# Mutating a minibinder against actinobacterial integration host factor

Target, bacterial integration host factor of the actinobacterial type: MPESKEREVENNNLPEMTDEQRKAALERSAEARRERMEFKELVKKGEISLADALDDDRAKRIRVHEFLMCIPGIGKAKADDIMRKLGIAENRRVQGLGCRQREGIIELVAKLK

Starting binder, 63 residues: SEDEEYERYDKGLDKEGIKYVNFLEDIGLSNKQIIEFIKMYQKTDDPKLRQAIFNYAIAQALQ

A model of the two together, with the target as the first chain:
């Protein structure tokens, strides 16, 4: 009694990734993480100005708290204080900074140096 | 603005949702595409469906 019931997979395929798509996505993610780490090192070493770093495409999706802690002399407490003074939400990305907040960061960091 | 809208939707995510969004950002989804992911992600608590929504978002970006 051979039947073709094995061929009747009538359930729709859920959205699934091919192995090639998964590999491509993981490679893009790893490349982006490496680029972000290299950018953070430039900020930490002072090799890019704060104003330029804030405008860099590589900074856009970095959380503001994380970005501030890359700046020499800025630890958790100072980053928290800067964000509180400027009304920057806890999870805000650099791309979400308003003009006054961007300028405030530059001014407050300059005063700490 | 679109950046302000993005930040509002991201604010309500749990830790797993944040990991999904971080990956989608890394592979180059636009803010609008990620907002749509967040909307679908937050409509369900089912981990299997959330994984499917995530996989769909990745597949769309890789085309």

The site had an arginine-rich region, including target Arg36, Arg61, Arg63, Arg92 and Arg93, which faced binder helices 1 and 2. Binder helices 2 and 4 also lay against the target helix containing Ala25, and helix 4 reached the loop around target Pro15 and Met17.

All structures and binding effects here came from computation, not measurement. Each design was built on, and compared with, the best one so far, called the template.

## Design 1: Asp26His

As a result of Asp26His, predicted affinity fell. Binder Asp26 had formed a salt bridge with target Arg36 and touched Ser29 and Ala32. A mostly neutral histidine probably gave up that attraction, although the mutant could not be placed reliably. The starting binder remained the template.

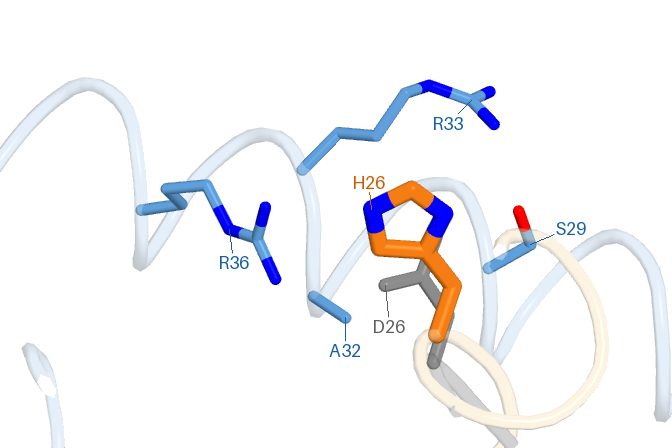
Asp26His near target Ser29, Ala32, Arg33 and Arg36, with the old side chain gray, the new one orange and target residues blue. Only one of the repeated predictions is pictured each time, with dashes for its possible hydrogen bonds; the text goes by what most predictions agree on, which may be fewer bonds.

## Design 2: Glu25Asp

The binder with Glu25Asp was a far stronger predicted hit and became the template. The shorter acid on helix 2 kept its salt bridge to target Arg93 and backbone hydrogen bond to Arg61, and added a salt bridge to Arg61. Helix 1 contacts changed too: target Arg93 paired with binder Asp3 instead of Glu7 and Asp10, while Glu7 reached target Asn91. The gain may have reflected this wider rearrangement.

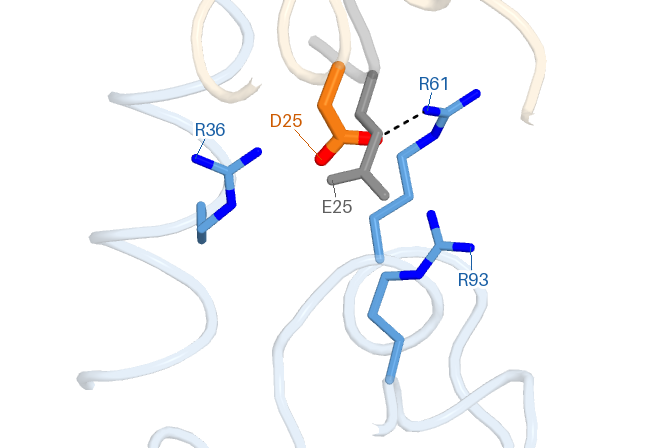
Glu25Asp with target Arg36, Arg61 and Arg93.

## Design 3: Arg8Glu/Asp25Glu/Leu29Ala

The Arg8Glu/Asp25Glu/Leu29Ala variant was predicted to bind about as well as the template, which stayed. Binder position 8 had no lasting contact either way. Glu25 lost the salt bridge and backbone hydrogen bond to target Arg61, whereas binder Ala29 kept its own backbone bond to that residue. The binder shifted, moving its Tyr6 from target Arg93 to Arg92 and Gln95, which may have offset the losses.

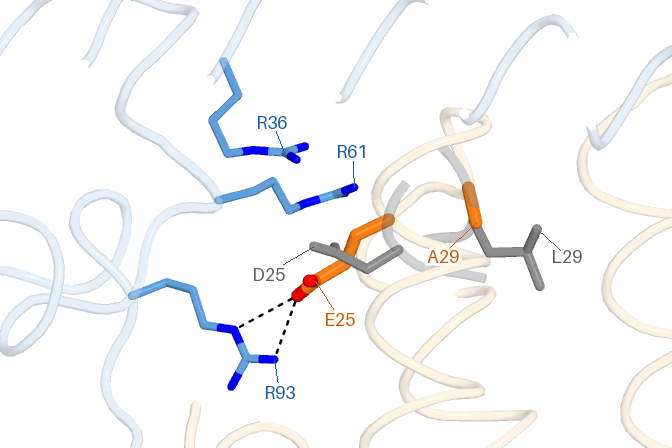
Asp25Glu and Leu29Ala with target Arg36, Arg61 and Arg93.

## Design 4: Asp3Glu/Tyr6Trp/Leu29Ala

For Asp3Glu/Tyr6Trp/Leu29Ala, the prediction came down to this: binding was about the same. Binder Glu3 kept the aspartate's contacts and also leaned on target Gln95. The larger ring of binder Trp6 reached target Arg63 as well as Arg93, and binder Ala29 preserved the backbone bond. The added contact brought no net benefit, and the template was unchanged.

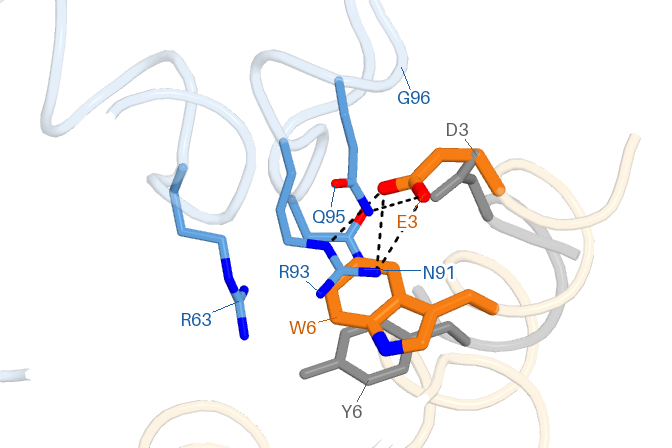
Asp3Glu and Tyr6Trp with target Arg63, Arg93, Gln95 and Gly96.

## Design 5: Asn31Ala

Asn31Ala resulted in a loss of computed affinity and was dropped. In the template, Asn31 on helix 3 hydrogen-bonded to target Arg93, which alanine's methyl group could not do. Binder Asp3 also lost its salt bridge to Arg93, suggesting that the asparagine had helped to position this arginine.

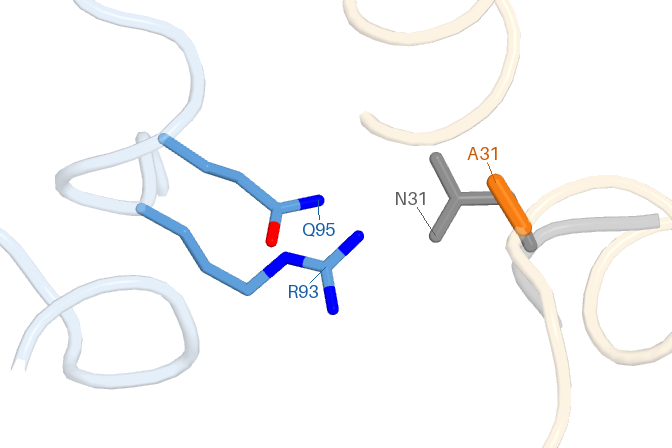
Asn31Ala with target Arg93 and Gln95.

## Design 6: Tyr56Trp

With Tyr56Trp, the binder was modelled as a hit comparable to the template and did not replace it. Tyr56 on helix 4 had rested against target Leu14 and Pro15. Tryptophan met only Pro15, so the larger ring apparently found no extra surface to use.

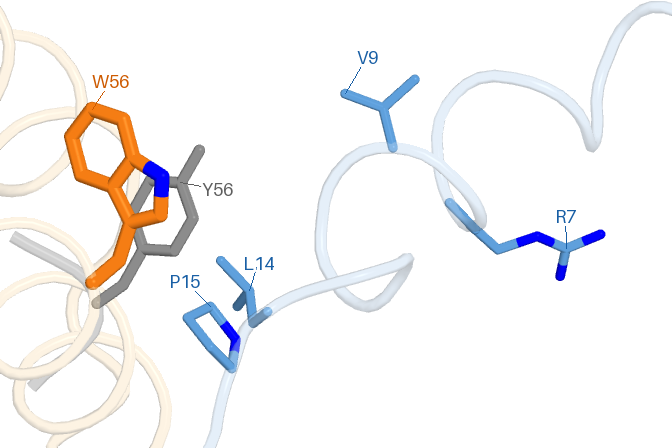
Tyr56Trp with target Arg7, Val9, Leu14 and Pro15.

## Design 7: Glu7Asp

The Glu7Asp variant was expected to bind less avidly than the template and was set aside. Asp7 on helix 1 kept the salt bridge to target Arg92 but lost contact with Asn91, including a backbone hydrogen bond. Binder Asp3 also lost its bridge to target Arg93. With charge conserved, side-chain length seemed to matter.

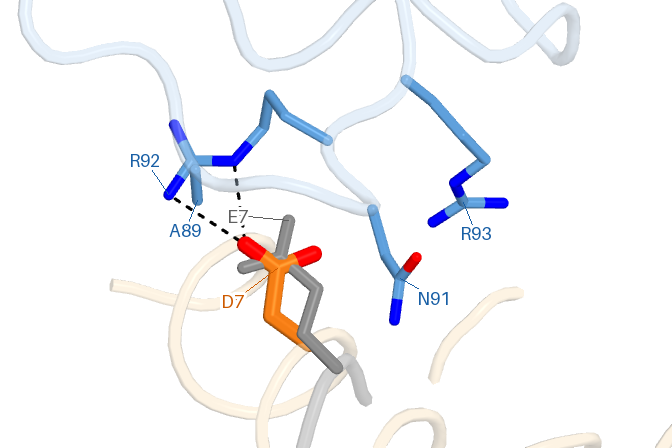
Glu7Asp with target Ala89, Asn91, Arg92 and Arg93.

## Design 8: Glu7Lys

The verdict on Glu7Lys was far worse predicted binding, so the template stood. Lysine put a positive charge beside target Arg92, where glutamate had formed a salt bridge. Repulsion plausibly drove the accompanying shift, in which binder Tyr9 met target Arg93, binder Asp3 lost its bridge to that arginine, and binder Asp25 lost its backbone bond to target Arg61.

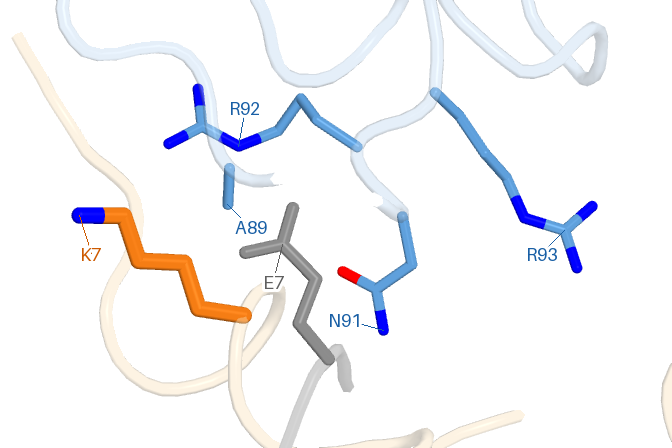
Glu7Lys with target Ala89, Asn91, Arg92 and Arg93.

## Design 9: Lys11Tyr/Phe23Tyr/Leu62Lys

As a result of Lys11Tyr/Phe23Tyr/Leu62Lys, predicted affinity fell sharply, and the mutations were discarded. Binder Lys11 had only grazed target Asn91, but binder Phe23 had covered target Ala25, Leu26 and Ser29, and binder Leu62 had met target Gln21, Ala25 and Arg28. Adding a hydroxyl and a charge may have spoiled this packing, though no reliable complex emerged and no mutation was tested alone.

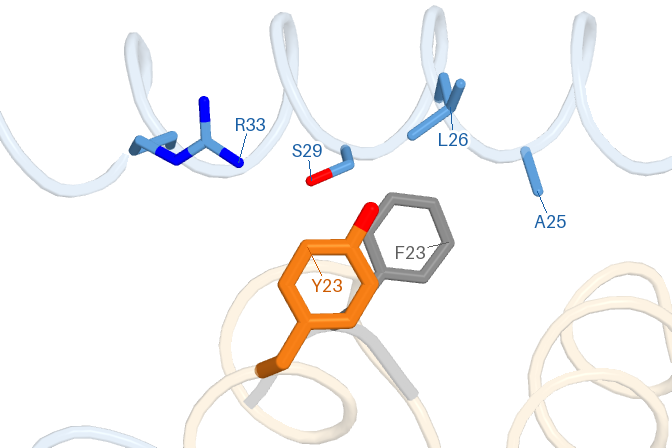
Phe23Tyr with target Ala25, Leu26, Ser29 and Arg33.

## Design 10: Ala59Ile

The binder with Ala59Ile was a stronger predicted hit and became the template. Ala59 on helix 4 had scarcely reached target Gln21. Isoleucine extended to target Pro15 and Met17, probably burying more of that nonpolar patch. Nearby, binder Leu62 gained contact with target Ala24, while binder Tyr56 left target Leu14.

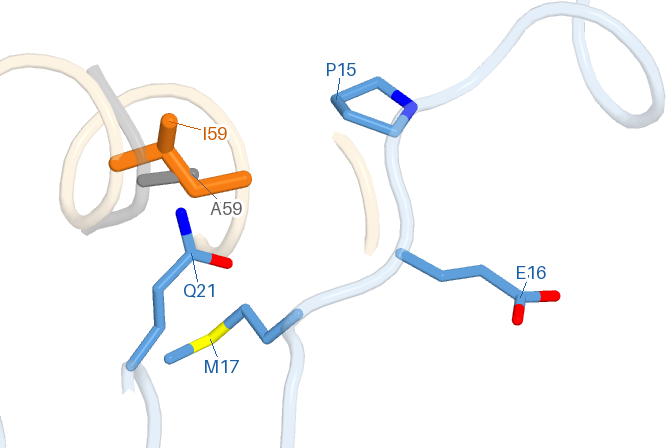
Ala59Ile with target Pro15, Glu16, Met17 and Gln21.

## Design 11: Asp3Glu/Asp25Glu/Leu29Ala

The Asp3Glu/Asp25Glu/Leu29Ala variant was predicted to bind more avidly than the template and took its place. Binder Glu3 now lay along target Arg93 while keeping their salt bridge. Binder Glu25 bridged target Arg63 and Arg93 instead of Arg61 and Arg93, and binder Ala29 still held target Arg61 through a backbone bond. Each mutation had appeared in a neutral combination earlier, so the benefit seemed to depend on context, as did the preferred acid at position 25.

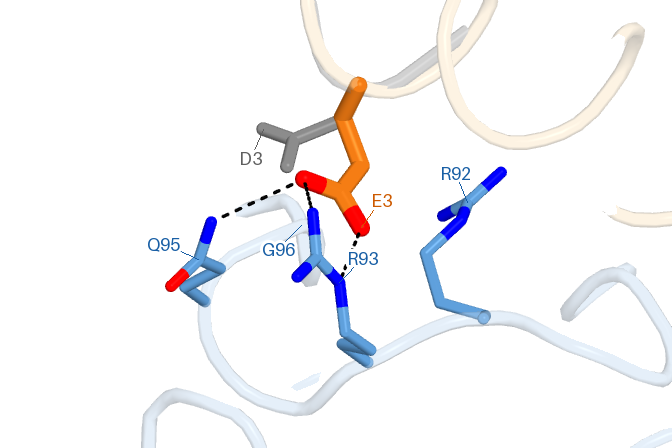
Asp3Glu with target Arg92, Arg93, Gln95 and Gly96.

## Design 12: Tyr6Asp/Ile27Asp/Ile59Met

For Tyr6Asp/Ile27Asp/Ile59Met, the upshot was far worse computed binding, and the template was retained. Binder Tyr6 had touched target Arg93, and binder Ile59 had met target Pro15, Met17 and Gln21. Ile27 on binder helix 2 had nestled against target Ala25, Arg28 and Ser29, where stripping water from a carboxylate could be costly. With combined mutations and no dependable structure, the cause remained uncertain.

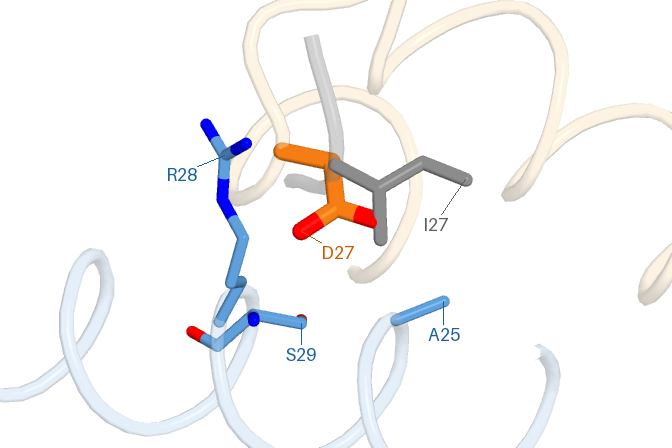
Ile27Asp with target Ala25, Arg28 and Ser29.

## Design 13: Glu7Asp

As a result of Glu7Asp on the current template, predicted affinity declined, and the mutation was not kept. As in design 7, binder Asp7 bridged target Arg92 but lost Asn91. This time no other contacts changed, strengthening the inference that glutamate's extra methylene mattered locally.

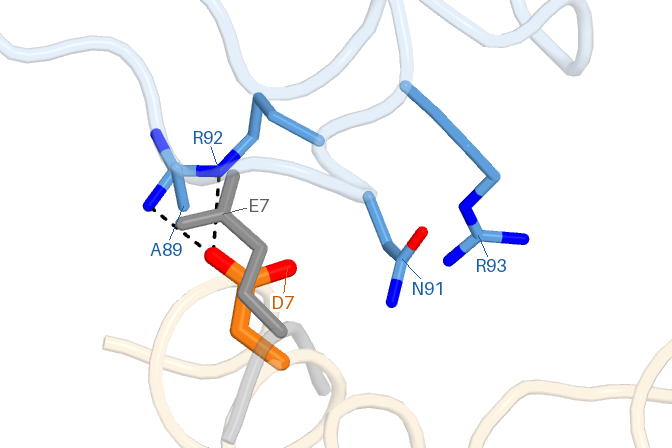
Glu7Asp beside target Ala89, Asn91, Arg92 and Arg93.

## Design 14: Asp26Met

The binder with Asp26Met was a weaker predicted hit than the template and was dropped. Methionine spread across target Ser29, Ala32, Arg33 and Arg36, but the salt bridge to Arg36 was gone. Binder Glu7 and Asp10 also replaced Glu3 as charge partners of target Arg93. Broader packing apparently did not make up for the missing acid.

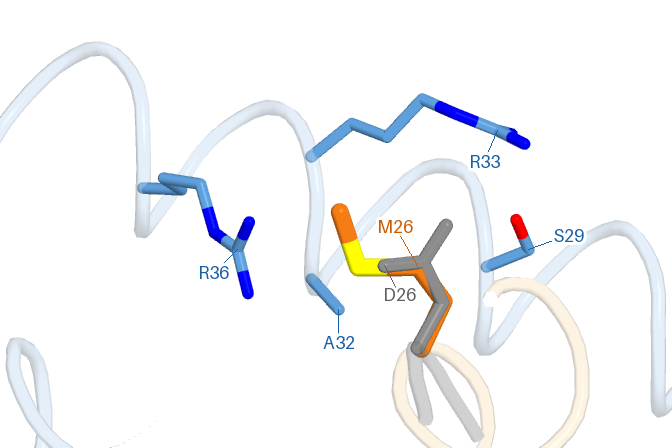
Asp26Met with target Ser29, Ala32, Arg33 and Arg36.

## Design 15: Glu3Thr/Ala52Ile/Ile59Thr

The Glu3Thr/Ala52Ile/Ile59Thr variant was expected to bind less avidly than the template, which stayed. Binder Thr3 touched target Gln95 but could not bridge Arg93, and binder Glu7 lost its bridge to target Arg92. On binder helix 4, Ile52 met target Leu14 just as alanine had, while Thr59 only brushed target Met17 and Gln21. Lost charge pairing and thinner packing could both have contributed.

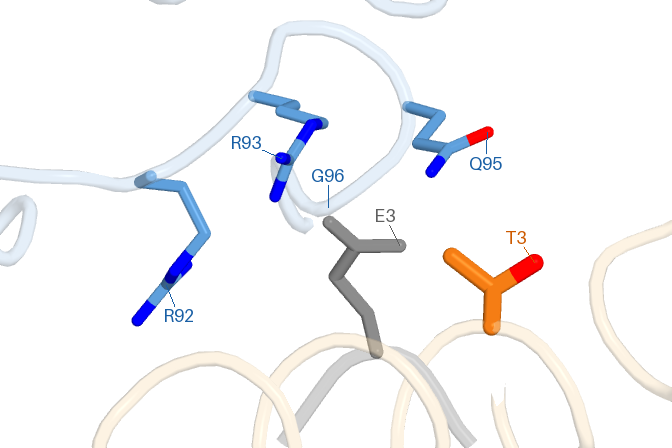
Glu3Thr with target Arg92, Arg93, Gln95 and Gly96.

## Design 16: Glu25Arg/Asp26Asn/Tyr56Phe

For Glu25Arg/Asp26Asn/Tyr56Phe, the prediction was far worse binding, leaving the template in place. Binder Arg25 lost the bridges to target Arg63 and Arg93 and brought positive charge near Arg36 and Arg63. Binder Asn26 offered target Arg36 a hydrogen bond in place of a salt bridge. Since binder Phe56 kept target Pro15 and added Leu14, the charge changes seemed the likelier cause.

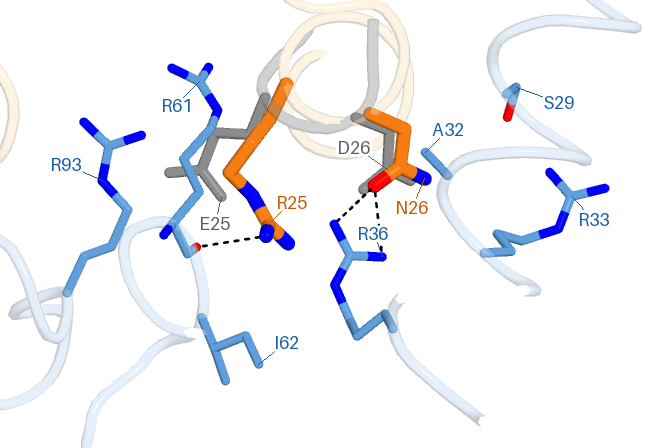
Glu25Arg and Asp26Asn with target Ser29, Arg36, Arg61 and Arg93.

## Design 17: Glu7Asn/Asp26Glu/Asn55Met

Glu7Asn/Asp26Glu/Asn55Met resulted in a large loss of predicted affinity and was not carried forward. Binder Asn7 lost the bridge to target Arg92 and the contact with Asn91. Met55 on helix 4 only skimmed target Pro15 and Met17, whereas asparagine had rested on Met17. Binder Glu26 bridged both target Arg33 and Arg36, so the losses elsewhere may have dominated, although the effects were not separated.

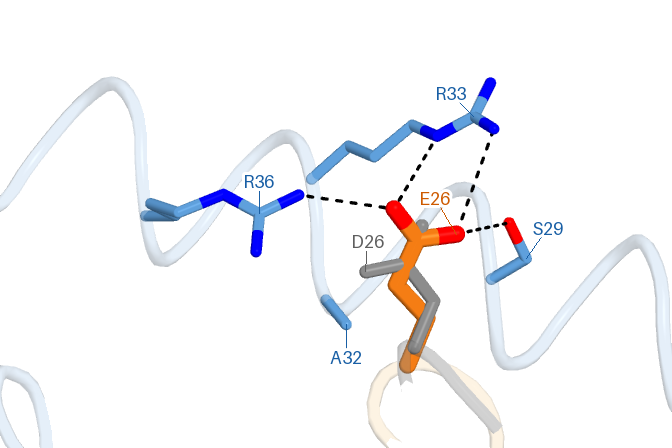
Asp26Glu with target Ser29, Ala32, Arg33 and Arg36.

## The final template: Asp3Glu/Leu29Ala/Ala59Ile

Design 11 ranked best overall, with far better predicted binding than the start. Position 25 had returned to its original glutamate.

Final sequence: SEEEEYERYDKGLDKEGIKYVNFLEDIGASNKQIIEFIKMYQKTDDPKLRQAIFNYAIIQALQ

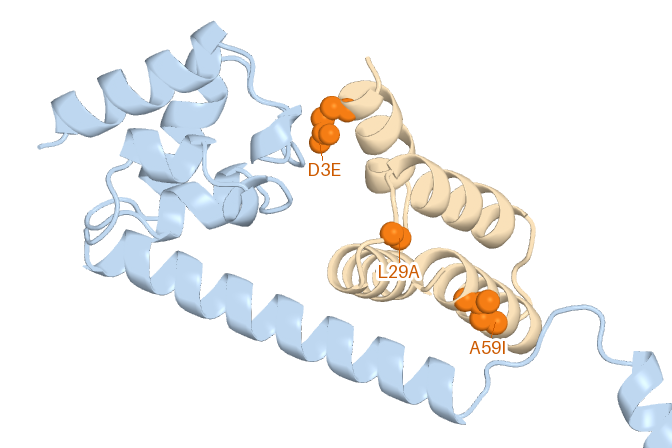
The final complex, with the target pale blue, the binder pale orange and side chains that differ from the start as orange spheres.

## What the target wanted from a binder

The predictions favored acids facing the target's arginines: binder Glu3 at Arg93, Glu7 at Arg92, Asp10 at Arg63, Glu25 at Arg63 and Arg93, and Asp26 at Arg36. Position 7 did best with glutamate's length, while either acid served at 25, depending on context. Binder Asn31 supplied a hydrogen bond worth keeping, and position 29 made its backbone bond with either leucine or alanine.

They also favored nonpolar packing, most clearly binder Ile59 against target Pro15 and Met17, with tyrosine or tryptophan acceptable at binder position 56. Binder Phe23, Ile27 and Leu62 covered the target helix, although they were mutated only in combinations.

The changes to avoid were positive charges facing the arginines, loss of the acid at 26, shortening at 7 and alanine at 31. On less direct evidence, the predictions also disfavored polar or charged side chains at the nonpolar packing positions.